# Refining a Minibinder Against a Bacterial DNA Protection Protein

The starting design is a helical minibinder of 65 residues, directed against the DNA protection during starvation protein of Porphyromonas gingivalis.

Target sequence: MKKILEVTGLKEQQVAPVVKGLSGLLADLQVYYSNLRGFHWNIRGAEFFVLHEQYEKMYDDLAGKIDEVAERILQLGGKPENRFSEYLKVAEVKEEHELVCAASTLKNVTDTLQIIMAKERAIAEVAGEAGDEVTVDLMIGFLSGQEKLVWMLSAYATK

Starting design: NRRRRLEQQLLVLKFLLRLTPEYAKEKRENNAGDEEKRAEIAAEAAEEMAEITEQIAEVEEELAQ

The two are predicted to dock like this:
Amino acid sequence: MKKILEVTGLKEQQVAPVVKGLSGLLADLQVYYSNLRGFHWNIRGAEFFVLHEQYEKMYDDLAGKIDEVAERILQLGGKPENRFSEYLKVAEVKEEHELVCAASTLKNVTDTLQIIMAKERAIAEVAGEAGDEVTVDLMIGFLSGQEKLVWMLSAYATK
Amino acid sequence: NRRRRLEQQLLVLKFLLRLTPEYAKEKRENNAGDEEKRAEIAAEAAEEMAEITEQIAEVEEELAQ
Repeated sequence: MKKILEVTGLKEQQVAPVVKGLSGLLADLQVYYSNLRGFHWNIRGAEFFVLHEQYEKMYDDLAGKIDEVAERILQLGGKPENRFSEYLKVAEVKEEHELVCAASTLKNVTDTLQIIMAKERAIAEVAGEAGDEVTVDLMIGFLSGQEKLVWMLSAYATK
Repeated sequence: NRRRRLEQQLLVLKFLLRLTPEYAKEKRENNAGDEEKRAEIAAEAAEEMAEITEQIAEVEEELAQ
């Protein structure tokens, strides 16, 4: 079978760090996704209607990003992980539990986005060095949306 | 645009500084009866608030230029 990288013109040795970075990002996104679902279920208080809907929209969007990351790993000749126990071994994002307040869940989301955006910038750097402009573009697209989200959340909470 | 980026960074840092005690408060309430965990939560929050305060000061100094 002809290797996908021979067809796309990328070198396996050069994209190996990109695959590793994306694999770590996949783990972080999965933990983040699970945390957002918990926030959506359990959020209470005066901001319930806004945040209940907001957190659902966020994890729906995130599901698409998780799929894009897993599929990019495959396109680069890697193997995406699907075992949650393995995600927990490498993820920098931590599982969160029992938060029900607007302030605490917004803090967790913002901290999580900081971790994720830092990883995406690092991936974009190594992808650029590998000539992997498609992965660079993917990371820039994620960053663009996440930077906008952080700004919107900070403006919302300032009221 | 340098000024605008710094002002946006400052907005986010001040946002995080305000939220950190609320996060720690809820985490401590969820760990009633576990004094070691409650102390860890308080210590982590204090360290994070100190780091954010230092970052705010750095951004404010750069904006004054």

Every structure and outcome described here is computed, not measured.

The binder lays its first helix along the target. Binder residues V12, F15, L16 and L19 cover a helical surface that includes target L106, K107, T110, V150 and L153. Farther along, binder Y23, E26, K27 and N30 meet the target loop running from E96 to C101. The second helix contributes E48, which forms a salt bridge with target K107.

Each step makes one or more replacements in the working design, the best binder found up to that point. Replacements are always in the binder.

## Step 1: L16R

L16 rests against target K107 and T110. Replacing it with arginine is computed to be favorable, and L16R enters the working design.

R16 keeps the contact with T110, forms a salt bridge with target D111 and hydrogen bonds to target Q114. The gain probably comes from engaging polar partners that leucine cannot satisfy.

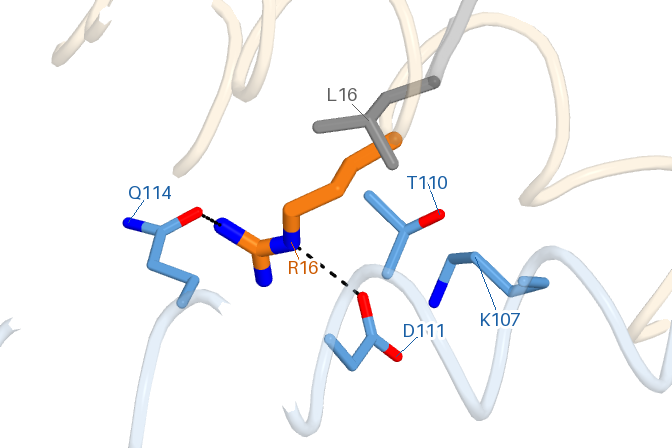
L16R, with the old side chain in gray, the new one in orange, and target K107, T110, D111 and Q114 in blue. Throughout, dashed lines are the polar contacts of just the one model drawn; the text counts only contacts that most of the models share.

## Step 2: R16Q + K27M

R16 pairs with target D111, and K27 with target E96. With both made neutral, the variant underperforms in silico and is set aside.

Q16 still hydrogen bonds to target D111 and Q114, but M27 only grazes the loop. The lost salt bridges are a likely cause, although their separate costs are unknown.

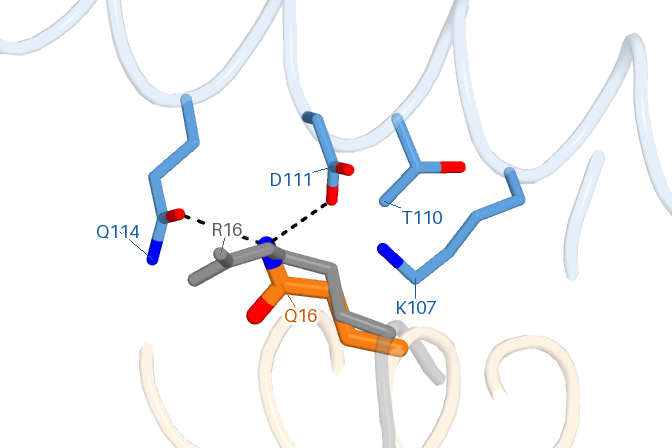
R16Q beside target K107, T110, D111 and Q114.

## Step 3: F15L + L19F

F15 touches target T110, L153, S154 and A157, while L19 touches target A103, L106 and K107. Exchanging the two side chains comes out ahead in the prediction, and both replacements are kept.

L15 retains T110 and L153, and F19 adds T110 to the contacts at its position. The ring may be better accommodated at position 19, but this step cannot divide the credit.

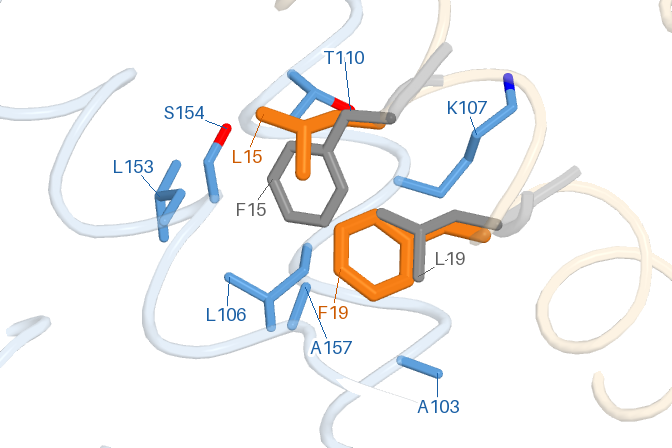
F15L and L19F among target A103, L106, K107, T110, L153, S154 and A157.

## Step 4: Y23K + Q55H

Y23 hydrogen bonds to target E96 and lies against target L99, S104 and K107. Q55, on the second helix, just brushes target Q114. The pair of replacements comes out far behind in the prediction and is dropped.

The variant cannot be placed reliably on the target, so its contacts are unknown. Losing the well-embedded tyrosine is the more plausible cause, though Q55H may contribute.

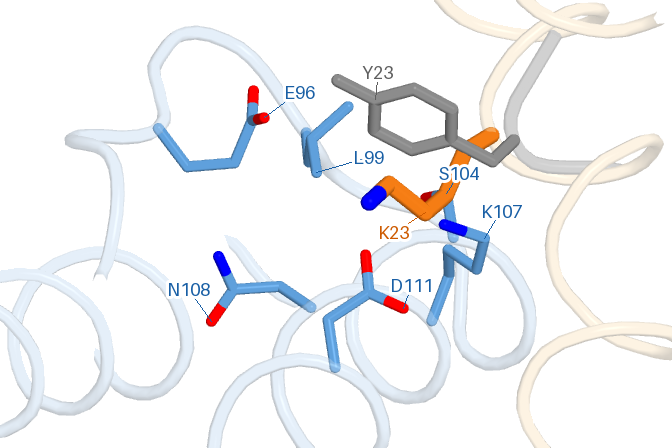
Y23K, laid onto the earlier design's pose, near target E96, L99, S104 and K107.

## Step 5: V12F + L15W + F19L

V12 contacts target Q114 and V150, L15 contacts target T110 and L153, and F19 spans target A103, L106, K107 and T110. Together the replacements are computed to be strongly unfavorable, and none is kept.

F12 loses Q114, W15 and L19 both lose T110, and binder R4 and Q8 lose their contacts with target E147. Added bulk at positions 12 and 15 may lift this end of the helix.

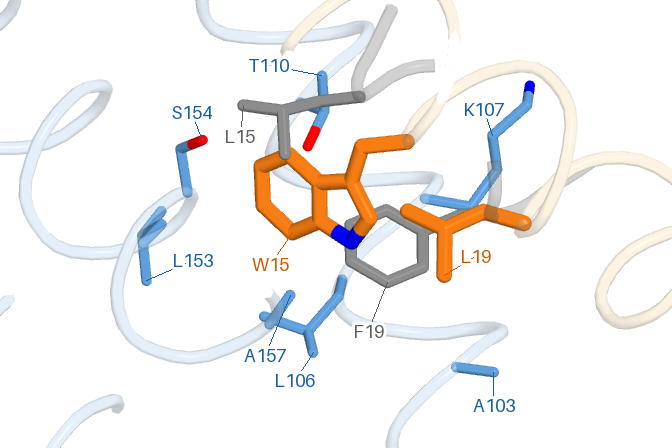
L15W and F19L with target A103, L106, K107, T110, L153, S154 and A157.

## Step 6: R18V + F19L

R18 hydrogen bonds to the backbone of target A157, and F19 covers the patch around target L106. This combination is predicted to destabilize the complex, so the working design stands.

V18 makes no lasting contact, and L19 no longer reaches target T110. Both side chains are smaller than those they replace, and either loss could explain the result.

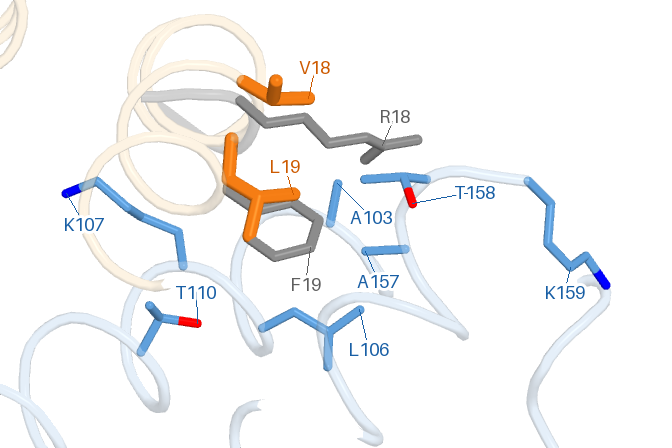
R18V and F19L near target A103, L106, K107, T110 and A157.

## Step 7: Q8N

Q8 lies against target M117, E147 and V150. The asparagine variant outperforms the working design in silico and takes its place.

N8 gives up M117, keeps the other two neighbors and adds a hydrogen bond to the backbone of E147. Removing one methylene appears to put the amide at a better distance from that backbone.

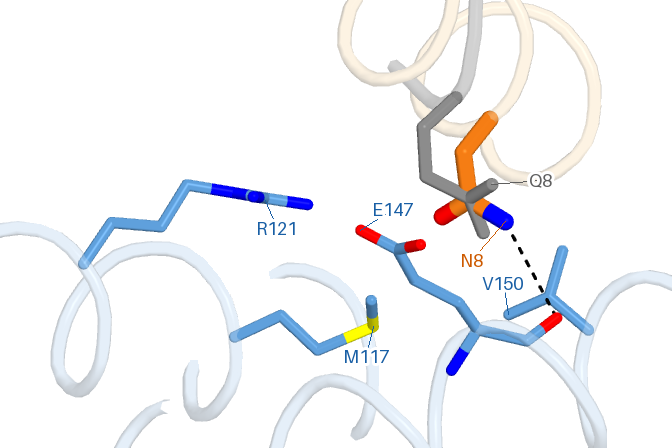
Q8N beside target M117, R121, E147 and V150.

## Step 8: A46E + E48Q

A46 has no persistent partner on the target. E48 pairs with target K107 but also lies near the negative charge of target D111. The prediction is essentially unchanged, and neither replacement is adopted.

E46 stays out of contact, while Q48 hydrogen bonds to K107. Relief from repulsion may offset the lost salt bridge.

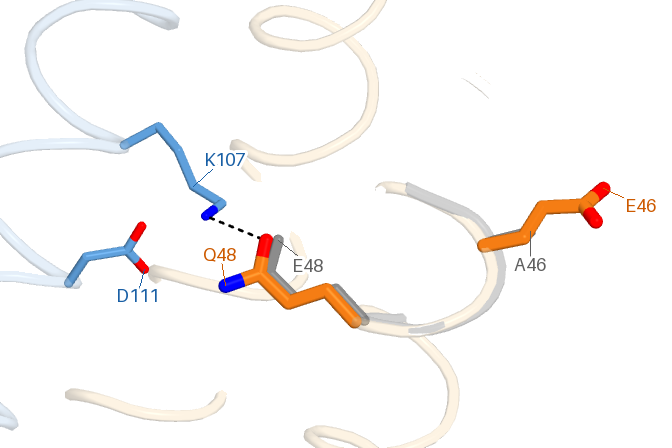
A46E and E48Q, shown with target K107 and D111.

## Step 9: L15V

In the current working design, L15 touches target T110, L153 and S154. Valine here is expected to hurt, and leucine stays.

V15 touches the same residues, so its partners alone do not explain the loss. Valine is shorter and branches next to the backbone, which may loosen the fit or weaken the helix.

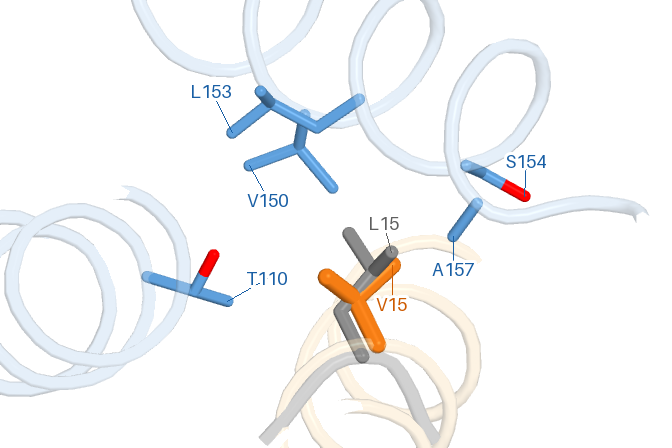
L15V among target T110, V150, L153, S154 and A157.

## Step 10: E48Q

E48, close to both target K107 and D111, is now replaced alone. The variant comes out level in the prediction and is not carried forward.

Q48 again trades the salt bridge for a hydrogen bond to K107. A neutral polar partner apparently serves this lysine about as well as an acidic one.

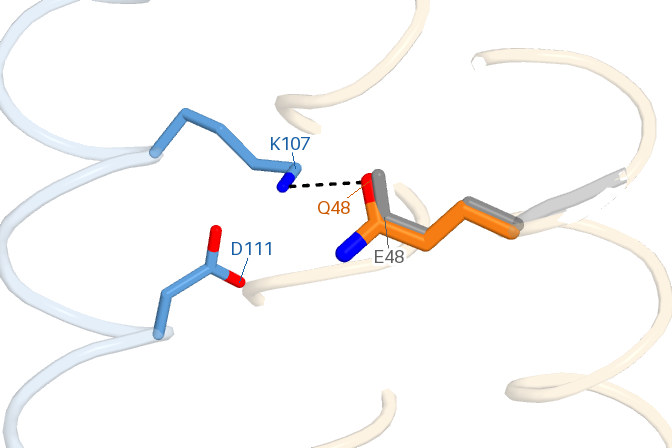
E48Q beside target K107 and D111.

## Step 11: R18N

R18 leans on target A157 and hydrogen bonds to its backbone. Asparagine is computed to make little difference, and arginine remains.

N18 hardly reaches A157, and binder N8 loses its hydrogen bond to target E147. The result suggests that a hydrogen bond seen in a model need not contribute much.

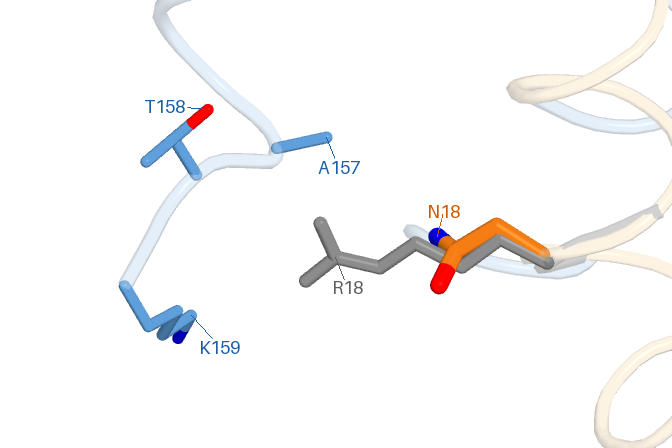
R18N near target A157, T158 and K159.

## Step 12: R18M

Methionine offers a long side chain without the group that bonds R18 to target A157. It performs about equally in silico and is not adopted.

M18 settles against target A157 and T158. This packing may compensate for the hydrogen bond, or the position may simply matter little.

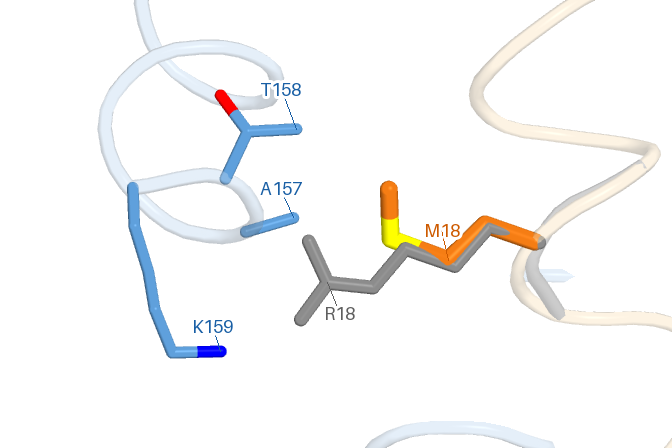
R18M alongside target A157, T158 and K159.

## Step 13: R18K

Lysine preserves the positive charge of R18 next to target A157. The predicted effect is neutral, leaving the working design as it is.

K18 touches A157 without bonding to its backbone. Tolerance of three different residues here hints that F19L caused the loss in step 6, although valine at position 18 is not tested alone.

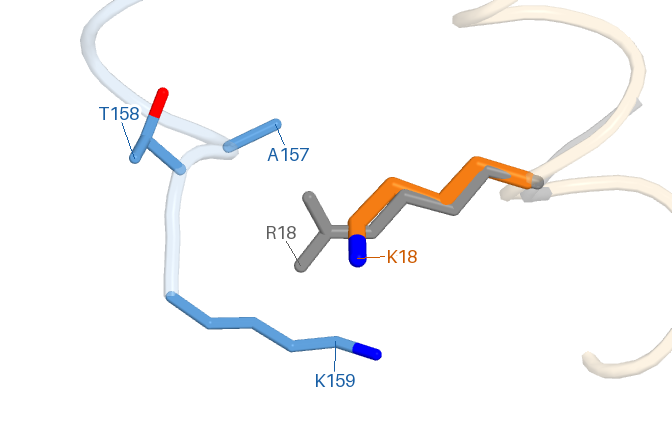
R18K with target A157, T158 and K159.

## Step 14: E22D + E48Q

E22 rests on target A103, and E48 pairs with target K107. The variant ties with the working design in the prediction and is set aside.

D22 keeps A103 and gains a backbone hydrogen bond with target S104, while Q48 hydrogen bonds to K107. The S104 bond also appears with E22 in steps 8 and 10, so it does not require aspartate.

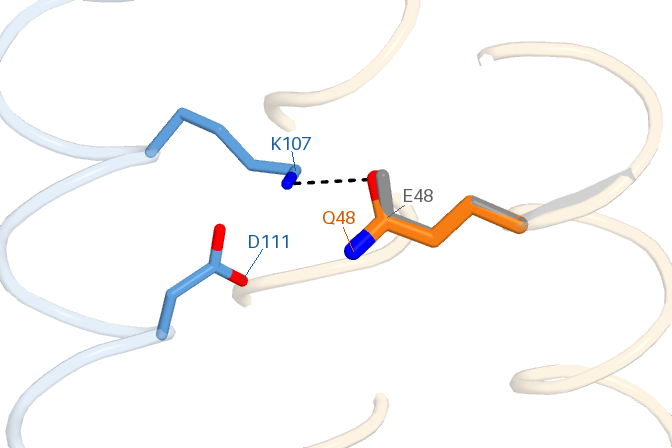
E48Q next to target K107 and D111.

## Step 15: E48K

This replacement reverses the charge of E48, which is attracted to target K107 and repelled by target D111. The reversal is computed to be unfavorable and is discarded.

K48 finds no stable partner, not even D111, and binder T20 loses touch with K107. Since glutamine is tolerated, the position seems to need a group that can accept a hydrogen bond from K107, or at least does not repel it.

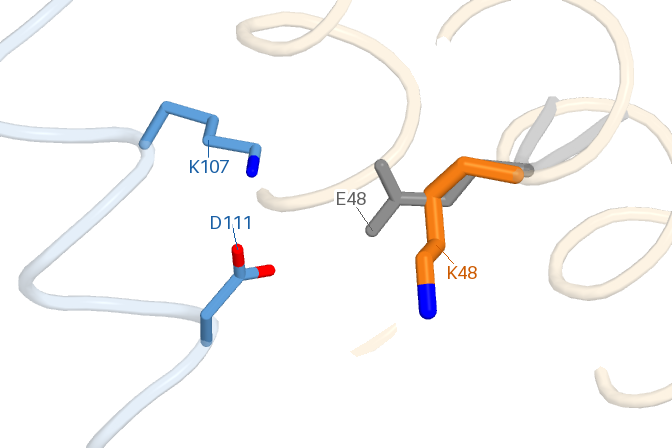
E48K near target K107 and D111.

## Step 16: T20L

T20 sits against target K107. Leucine is expected neither to help nor to hurt, and threonine is retained.

L20 touches the same lysine and finds no new partner, so its extra hydrophobic surface probably goes unused.

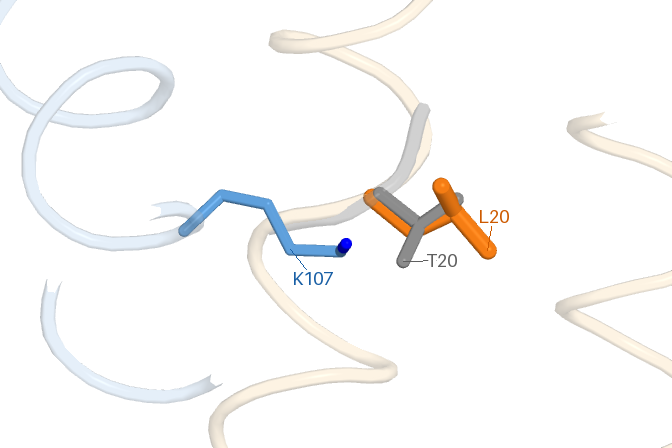
T20L beside target K107.

## Step 17: L13R + E22D + A46E

L13 makes only glancing contact with target Q114, E22 touches target A103, and A46 has no regular partner. The combination is predicted to stabilize the complex, and all three replacements join the working design.

R13 now lies against Q114, binder Q55 hydrogen bonds to that same residue, and D22 makes the backbone hydrogen bond with target S104. Because E22D and A46E appear earlier in neutral variants, L13R is a plausible source of the gain, but no variant isolates it.

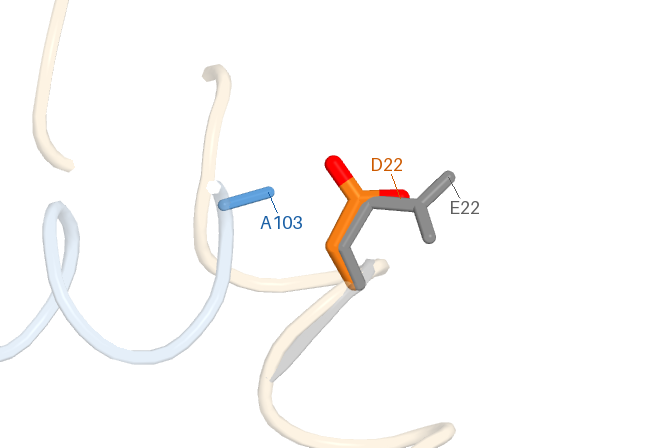
E22D beside target A103.

## Step 18: L15T + D22E + E48N

L15 contacts target T110, L153 and S154, D22 meets target A103 and S104, and E48 pairs with target K107. The variant underperforms by a wide margin in silico and is rejected.

T15 holds only T110, E22 lacks the bond to S104, and N48 hydrogen bonds to K107. A small polar residue in leucine's place is the likeliest problem, given step 9, though the other replacements may add to it.

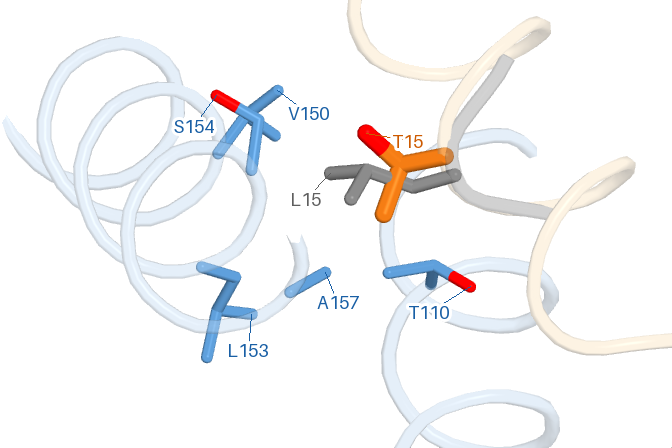
L15T among target T110, V150, L153, S154 and A157.

## Step 19: L15F

L15, seated against target T110, L153 and S154, reverts to the starting phenylalanine. The variant comes out behind in the prediction, and leucine is kept.

F15 additionally reaches target L106 and A157, but its neighbors lose contacts: binder V12 with target Q114, R18 with A157, and F19 with L106. The ring appears to gain its contacts by disturbing the surrounding fit.

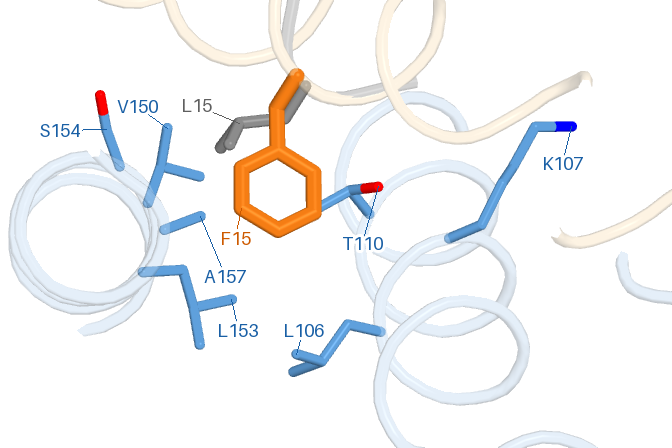
L15F among target L106, T110, L153, S154 and A157.

## What the predictions favor

The best design is the one from step 17, carrying Q8N + L13R + F15L + R16 from the first replacement + L19F + E22D + A46E. It comes out far ahead of the starting design in the prediction, and its interface is modelled with confidence.

Final design: NRRRRLENQLLVRKLRLRFTPDYAKEKRENNAGDEEKRAEIAAEAEEEMAEITEQIAEVEEELAQ

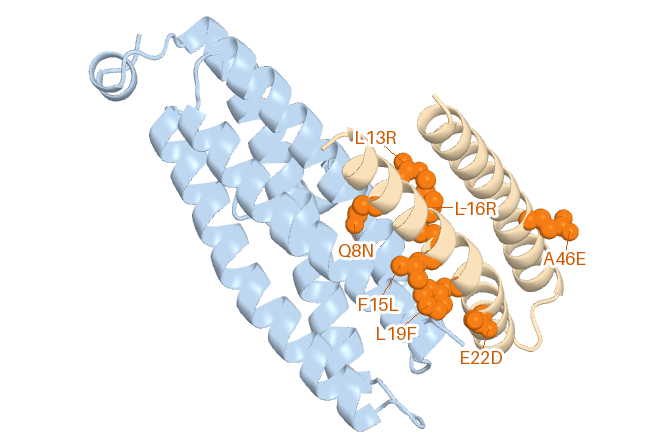
The final complex, with the target in pale blue, the binder in pale orange and the side chains that differ from the start as orange spheres.

The predictions favor a hydrophobic center of well-matched size, with binder V12, L15 and F19 covering the surface around target L106, T110 and L153. Position 15 is particularly selective: valine and phenylalanine each fall behind leucine, and the combinations containing tryptophan or threonine fall far behind.

Around this center, they favor polar side chains that reach specific partners. Binder N8 meets the backbone of target E147, and binder R16 engages target D111 and Q114, with binder R13 and Q55 also gathering around Q114. Position 48 accepts glutamate or glutamine opposite target K107. At the target loop, binder Y23, E26, K27 and N30 persist from the start, although Y23 and K27 are varied only in combinations and the other two are untested. Binder positions 18 and 20 tolerate the single replacements tried.

The changes to avoid, on this computed evidence, are crowding positions 12 and 15, shrinking L15 or F19, and placing a positive charge at position 48. It also appears prudent to preserve Y23 and the salt bridges made by R16 and K27.